# A nanobody against Blr5450: reading the interface side chain by side chain

We start with a nanobody modelled against the Blr5450 protein of Bradyrhizobium, sitting across several of the target's strands and the loops beside them. The structures here, and every effect on binding, are computed predictions rather than measurements.

Target sequence: MPTIVTTSPRGGGPSATRFCSPYETTHDGPPMVTAKLRFLHSPDADPLEAFSPSGPFGILVMAIVGPADGPGQESFDFMLCTPDWFSSNMEDDLTIGRHHVFVKQYDYPRLQAFVEAYCAECSGTSWKEVAEKLSRLGKWEFEDYIS

Starting nanobody: QVQLQESGGGLVQAGGSLRLSCTTSGFTDTSYVDSWFRQAPGEEREFVGAIFAPNGRTDYADSVKGRFTISRDNAKNTFYLQMNSLKTEDTAVYYCARYVLRPFGPDYEVWGQGTQVTVSS

Here is the predicted structure of the unmutated complex.
């Protein structure tokens, strides 16, 4: 009954050909892992689906993402905000806007569809490679350990 | 100290039903994803479905949608996988897992030991 944390998913899904060049010899299937959005959550707006801002806003959104067919999942966090909110909340006249998603107005179905589409285009030969691509959207715990 | 324990596996005929349970203990965090995975002999472990604790939303693999349902009983610290219309390709070792979201610390994931489900034709 001991519980063991395991981190070694063996990636590889049946849908791996959409993003990469076709493999002539991959009759056994390419070892591609593709991201799938499992949940969207915001500690600033819970439930996220019911959030209804009346003006400029900025909220933390956590995208819980895992391999489409494999084990494991991780959080990729971004600030969802309007440009006016961002401008009003800048601490310096110049800043790097990494991990921000800008919207003209809040629309939960559009947000969900955007993140789903982004995930569907993130694939690779391992979960680590996929997570690195996802880190362009949202802050990933391990993104700075690569260099 | 934290633990997950599966139960309810067994032998069942195709078309039948089975309910798996995952009892959790030792957790203090309130944001987590409770998931089921399975692994058939000679294959990689695959996602079956998950339930998100803050809002109860579920997600399922396409191969099980409409047949499998995840639910929770907070009073028993247990979550379930109800498997209906079972097929022989559902034969696998089923694992439960909990992914704990920590806003001010590293996230972590805990796995159970697995329970065998065998679907005979």
């Amino acid at each position: 009954m001991p519980t063991i944390v395991t981190t070694s998913p063996r990636g590889g899904g049946p849908s791996a050909t959409r993003f990469c060049s076709p493999y002539e010899t991959t009759h056994d299937g390419p070892p591609m892992v593709t991201a799938k959005l499992r949940f969207l959550h915001s500690p600033d707006a819970d439930p996220l689906e019911a959030f209804s801002p009346s003006g400029p806003f900025g909220i933390l959104v956590m995208a819980i993402v895992g391999p489409a067919d494999g084990p494991g999942q991780e959080s990729f966090d971004f600030m969802l905000c309007t440009p006016d909110w961002f401008s009003s909340n800048m601490e310096d006249d110049l800043t790097i806007g990494r991990h921000h998603v800008f919207v003209k107005q809040y629309d939960y179905p559009r947000l969900q569809a955007f993140v789903e589409a982004y995930c569907a285009e993130c694939s690779g030969t391992s979960w680590k490679e996929v997570a690195e691509k996802l880190s362009r959207l949202g802050k990933w715990e391990f993104e700075d350990y690569i260099s | 100290q934290v633990q997950l324990q599966e139960s309810g596996g067994g032998l069942v005929q195709a078309g039948g039903s089975l309910r798996l349970s995952c009892t959790t203990s030792g957790f203090t965090d309130t944001s987590y994803v409770d998931s089921w995975f399975r692994q058939a002999p000679g294959e990689e472990r695959e996602f079956v479905g998950a339930i998100f604790a803050p809002n109860g939303r579920t997600d399922y693999a396409d191969s099980v949608k409409g047949r499998f349902t995840i639910s929770r009983d907070n009073a028993k610290n247990t979550f379930y996988l109800q498997m209906n219309s079972l097929k022989t390709e559902d034969t696998a070792v089923y694992y439960c897992a909990r992914y704990v979201l920590r806003p001010f610390g590293p996230d972590y994931e805990v796995w159970g030991q697995g329970t065998q489900v065998t679907v005979s034709s």

Numbering is sequential along each chain, with no antibody scheme. The binder's CDR2 gathers around target F39, H41 and I64, with salt bridges from binder R57 to target E49 and from binder D59 to target K36. CDR1 reaches target Q73, and the framework leans on target P71 and R38. In CDR3, Y99 lies along target Q73 and E74, while L101 covers target M62 and I64.

## CDR3 and the polar patch around target E141

We begin with Y99K/D107N in CDR3, and the modelled interface improves. Binder K99 gives up the tyrosine's hydrogen bond to the backbone of target S75, bonds instead to that of Q73, and forms a salt bridge with E141. Binder D107 only grazed target S75 and E141, whereas N107 hydrogen-bonds to both. The pose also shifts, bringing binder P103 and F104 onto target L60.

Adding a positive charge and removing a negative one plausibly suits the glutamate, though we cannot divide the credit. This becomes the parent sequence, the best design so far, on which further variants are built.

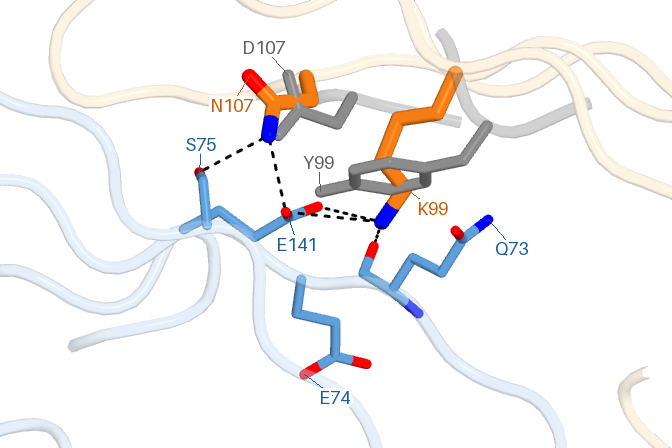
Y99K/D107N beside target Q73, E74, S75 and E141, with old side chains gray, new ones orange and target residues blue. Dashes in these pictures mark polar contacts in a single prediction; the description keeps to bonds found in a majority of the models.

## The loops along the target's strands

S31R/D59K, in CDR1 and CDR2, is predicted to diminish binding sharply. In the parent sequence, S31 brushes target H41 and D59 pairs with target K36. The variant cannot be placed reliably, so its contacts are unknown. Lysine facing lysine could be repulsive, and arginine may be too bulky at binder position 31. Neither mutation is kept.

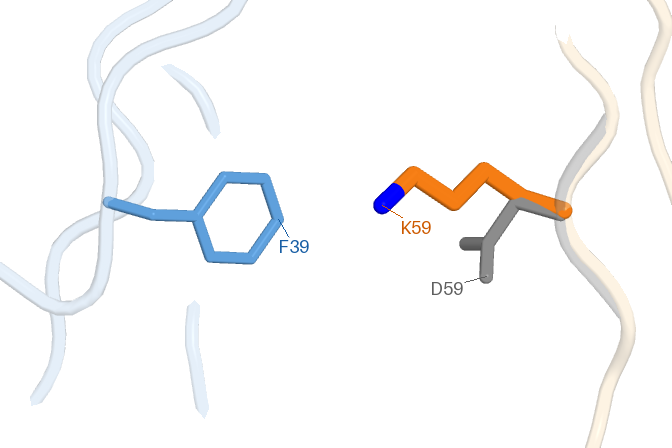
D59K near target F39, with the old binder laid onto the new pose.

With K99L/F104G in CDR3, computed binding stays about level. Leucine still rests against target Q73 but cannot pair with E141. Glycine gives up the ring's contacts with target L60, D77 and K139, and binder P103 moves from target L60 to P43. The contacts do not explain why these losses cost so little. The parent sequence stays.

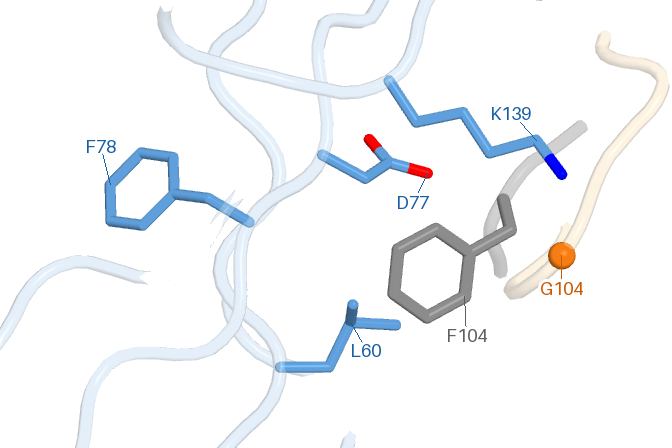
F104G with target L60, D77, F78 and K139.

## CDR2 and target R38 and F39

R57K is computed to be roughly neutral and is not carried forward. Both side chains lie against target F39, and lysine adds a salt bridge to target E49 that arginine lacks in the current parent sequence. That charge pair apparently adds little.

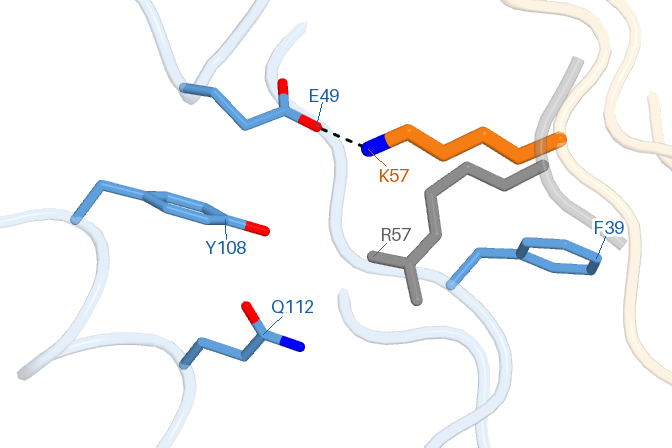
R57K among target F39, E49, Y108 and Q112.

Now take R57I: the modelled interface deteriorates. Isoleucine scarcely reaches target R38 and F39, and binder V33 and A50 also lose their hold on F39. A short, branched side chain seems unable to span the distance, hydrophobic though it is. We keep arginine.

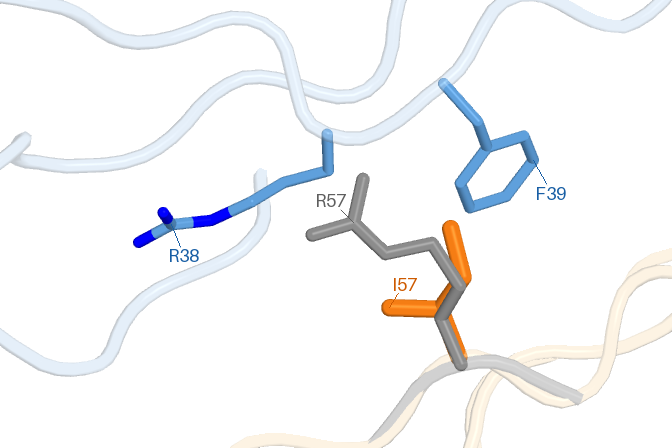
R57I near target R38 and F39, with the old binder superimposed on the new pose.

D59Y, two positions along, is predicted to boost binding. The salt bridge to target K36 gives way to a ring lying against target R38 and F39. Elsewhere, binder P103 gains target M62, binder F104 gains target F78, and binder K65 is no longer close to the like charge of target K36. Aromatic packing may be worth more here than the ion pair, although those other adjustments could contribute. Y59 joins the parent sequence.

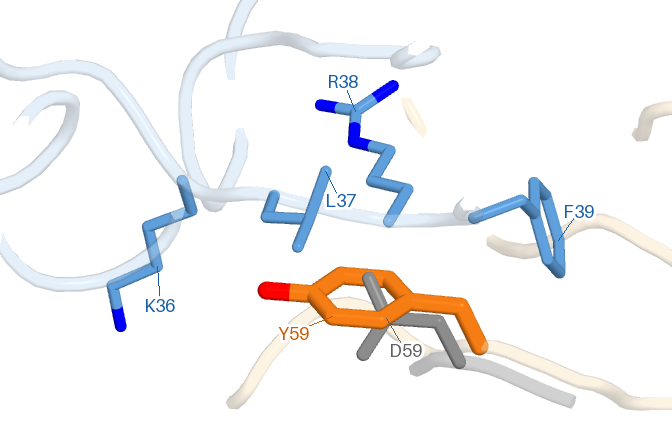
D59Y alongside target K36, L37, R38 and F39.

With N55G/R57F, computed binding goes up. Binder F57 loses the salt bridge to target E49, which arginine makes in this parent sequence, but covers target R38 as well as F39. Binder N55 had no stable contact, and G55 only skims target F39. A flat ring suits both an aromatic neighbour and the face of an arginine, and glycine may ease the loop's turn, but neither effect is isolated. Both mutations are carried forward.

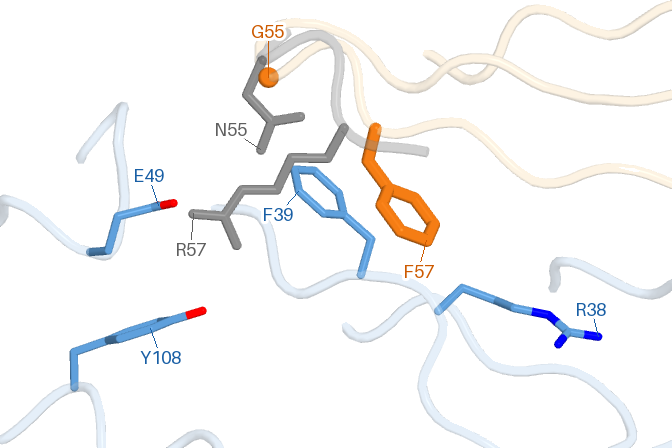
N55G/R57F with target R38, F39, E49 and Y108.

## The strand carrying target F39 and H41

S31N in CDR1 is computed to be strongly unfavorable. Serine by now hydrogen-bonds to target H41, and asparagine does too, so the contacts offer no explanation. The larger amide may fit less comfortably, but that is a guess. Serine stays.

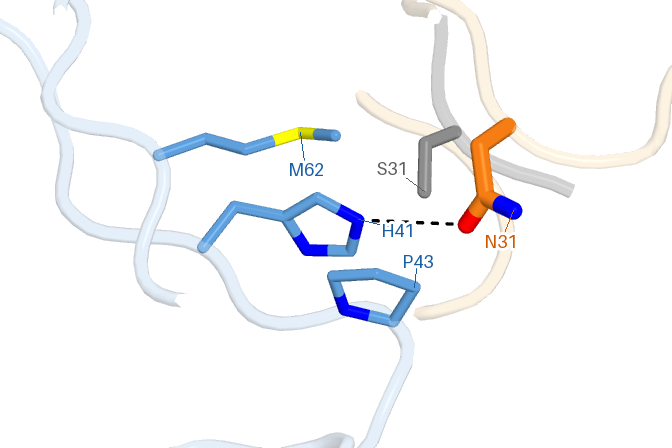
S31N beside target H41, P43 and M62.

F57Y adds a hydroxyl in CDR2 and leaves predicted binding essentially unchanged. Tyrosine keeps the contact with target F39 and drops the one with R38. Together with the other residues tried here, this suggests that reaching target F39 is the position's main job. The parent sequence retains phenylalanine.

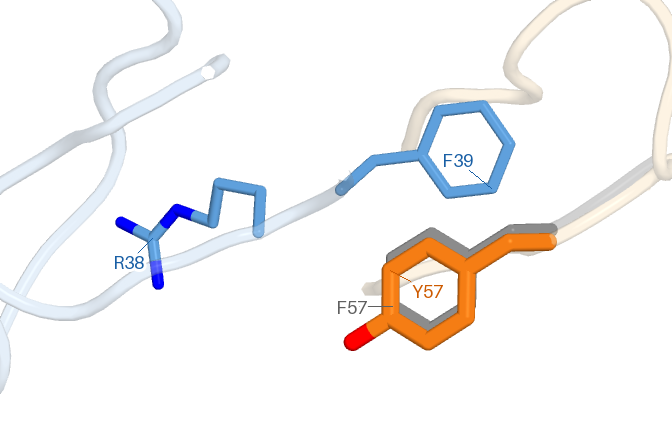
F57Y with target R38 and F39.

## CDR3 between hydrophobic and polar surfaces

For L101K/N107Y, computed binding goes down steeply, and no dependable pose emerges. In the parent sequence, L101 sits on target M62 and I64, and N107 hydrogen-bonds to target S75 and E141. Lysine would bring a charge onto a hydrophobic patch, and tyrosine would put a large ring where a compact amide fits. Either could be responsible, and both are set aside.

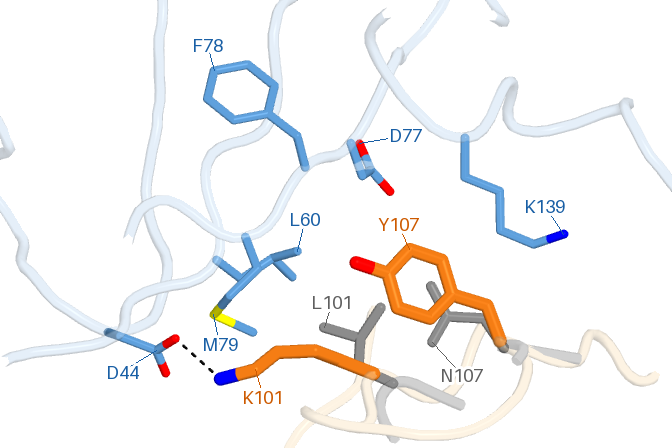
L101K/N107Y near target L60, D77, F78 and K139, with the old binder laid onto the new pose.

K99S is predicted to diminish binding greatly, so lysine remains. The variant's placement is uncertain, but serine cannot reproduce the salt bridge to target E141 and may be too short to reach the backbone of Q73. Recall that leucine was tolerated here, alongside F104G in an earlier parent sequence. Side-chain length may therefore matter, and lost charge is unlikely to be the whole story.

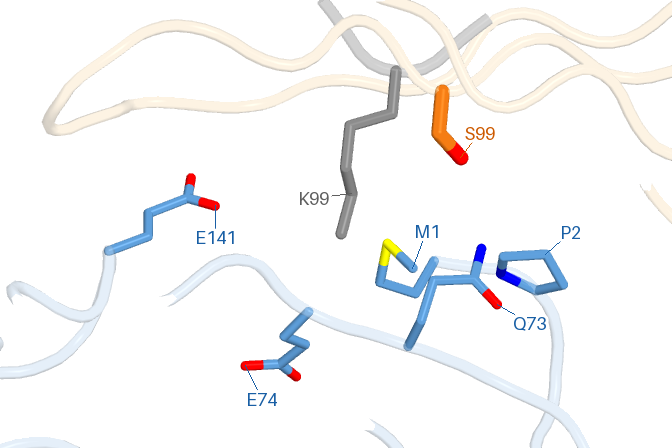
K99S with target Q73, E74 and E141.

## The aromatic residues of CDR2

When we combine S31N/F52L, the modelled interface deteriorates badly. Binder position 31 keeps its hydrogen bond to target H41. Binder F52 spanned target R38, F39 and I64, whereas leucine touches F39 and H41. The pose shifts, taking binder F57 off target R38 and breaking the bond from binder Y59 to the backbone of target G72. Since S31N alone is already very costly, we cannot assign leucine its share. Neither is adopted.

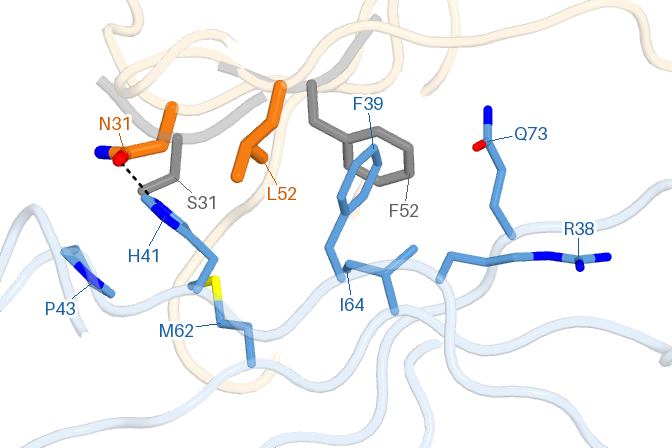
S31N/F52L among target R38, F39, H41 and I64.

F52L/G55S is computed to be highly unfavorable, with no trustworthy pose to inspect. Leucine offers less surface than the ring that covers target R38, F39 and I64. Serine might restrict the loop where glycine passes close to target F39. Both variants containing F52L fare poorly, but each has a second mutation, so the case against leucine is only suggestive. The parent sequence is unchanged.

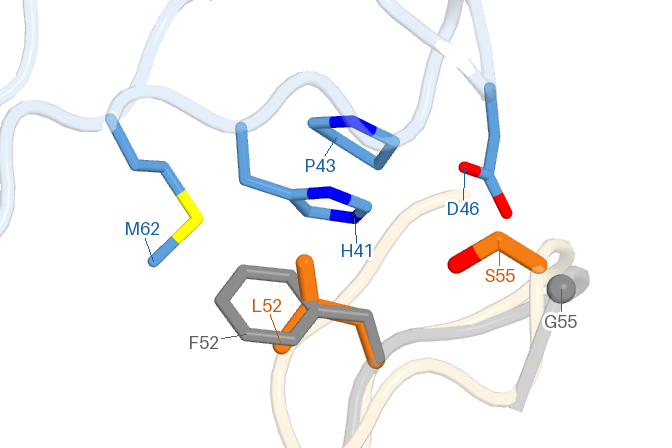
F52L/G55S near target H41, P43, D46 and M62, with the old binder superimposed on the new pose.

Y59D restores the starting residue, and computed binding goes down. In this parent sequence, tyrosine lies against target R38 and Q73 and hydrogen-bonds to Q73 and the backbone of G72. Aspartate hardly meets target R38 and does not recover its old salt bridge, while binder S35 loses its bond to target Q73. The exchange favors tyrosine in both directions, probably for its reach and packing surface, so we keep it.

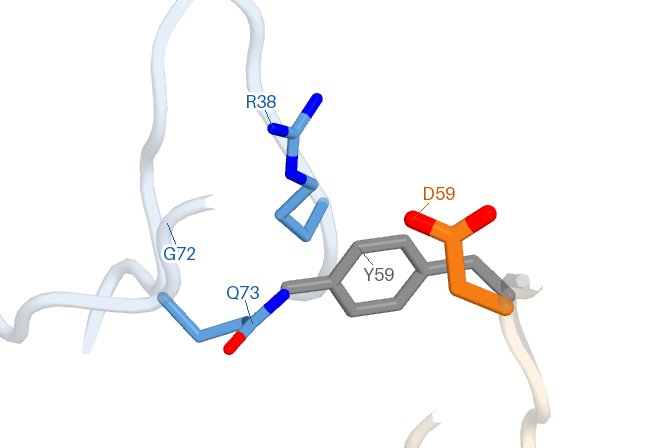
Y59D beside target R38, G72 and Q73.

## The CDR3 tip and target L60

P103F/F104D is predicted to diminish binding severely and is not kept. Binder P103 rests on target L60 and M62. Binder F104 contacts target L60, D77, F78 and K139, with its backbone bonded to D77 and K139. The variant has no reliable placement, so we can only infer the cause. Removing proline may loosen the loop, and aspartate may be repelled by target D77. Because glycine was tolerated at binder position 104 alongside K99L, loss of the ring alone may not account for it.

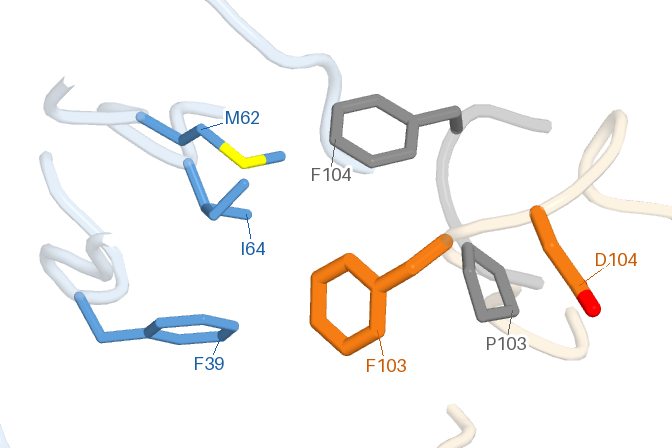
P103F/F104D near target F39, M62 and I64, with the old binder laid onto the new pose.

## The interface as a whole

The best design of the series carries N55G/R57F/D59Y/Y99K/D107N. Its interface is confidently modelled, and its predicted binding is far better than that of the starting design.

Final nanobody: QVQLQESGGGLVQAGGSLRLSCTTSGFTDTSYVDSWFRQAPGEEREFVGAIFAPGGFTYYADSVKGRFTISRDNAKNTFYLQMNSLKTEDTAVYYCARKVLRPFGPNYEVWGQGTQVTVSS

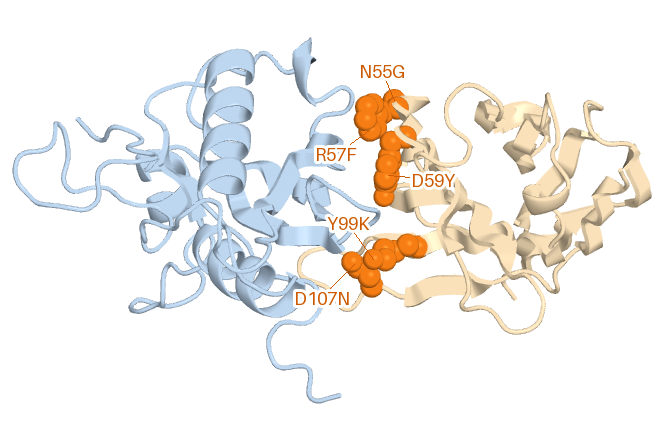
The final complex, with the target pale blue, the binder pale orange and side chains that differ from the start as orange spheres.

So what does this target want? Around target R38 and F39, the predictions favor aromatic side chains at binder positions 52, 57 and 59. The evidence is cleanest for Y59, which also reaches target G72 and Q73, while binder position 57 accepts phenylalanine or tyrosine. Beside target H41, they favor a small serine at binder position 31.

In CDR3, the favored arrangement places hydrophobic L101, P103 and F104 across target L60, M62 and I64. A long lysine at binder position 99 and a neutral amide at 107 meet the polar patch of target Q73, S75 and E141.

Single mutations argue against asparagine at binder position 31, isoleucine at 57, aspartate at 59 and serine at 99. More tentatively, because the evidence comes from paired mutations, the predictions discourage shrinking binder F52 or putting charges into the hydrophobic stretch of CDR3.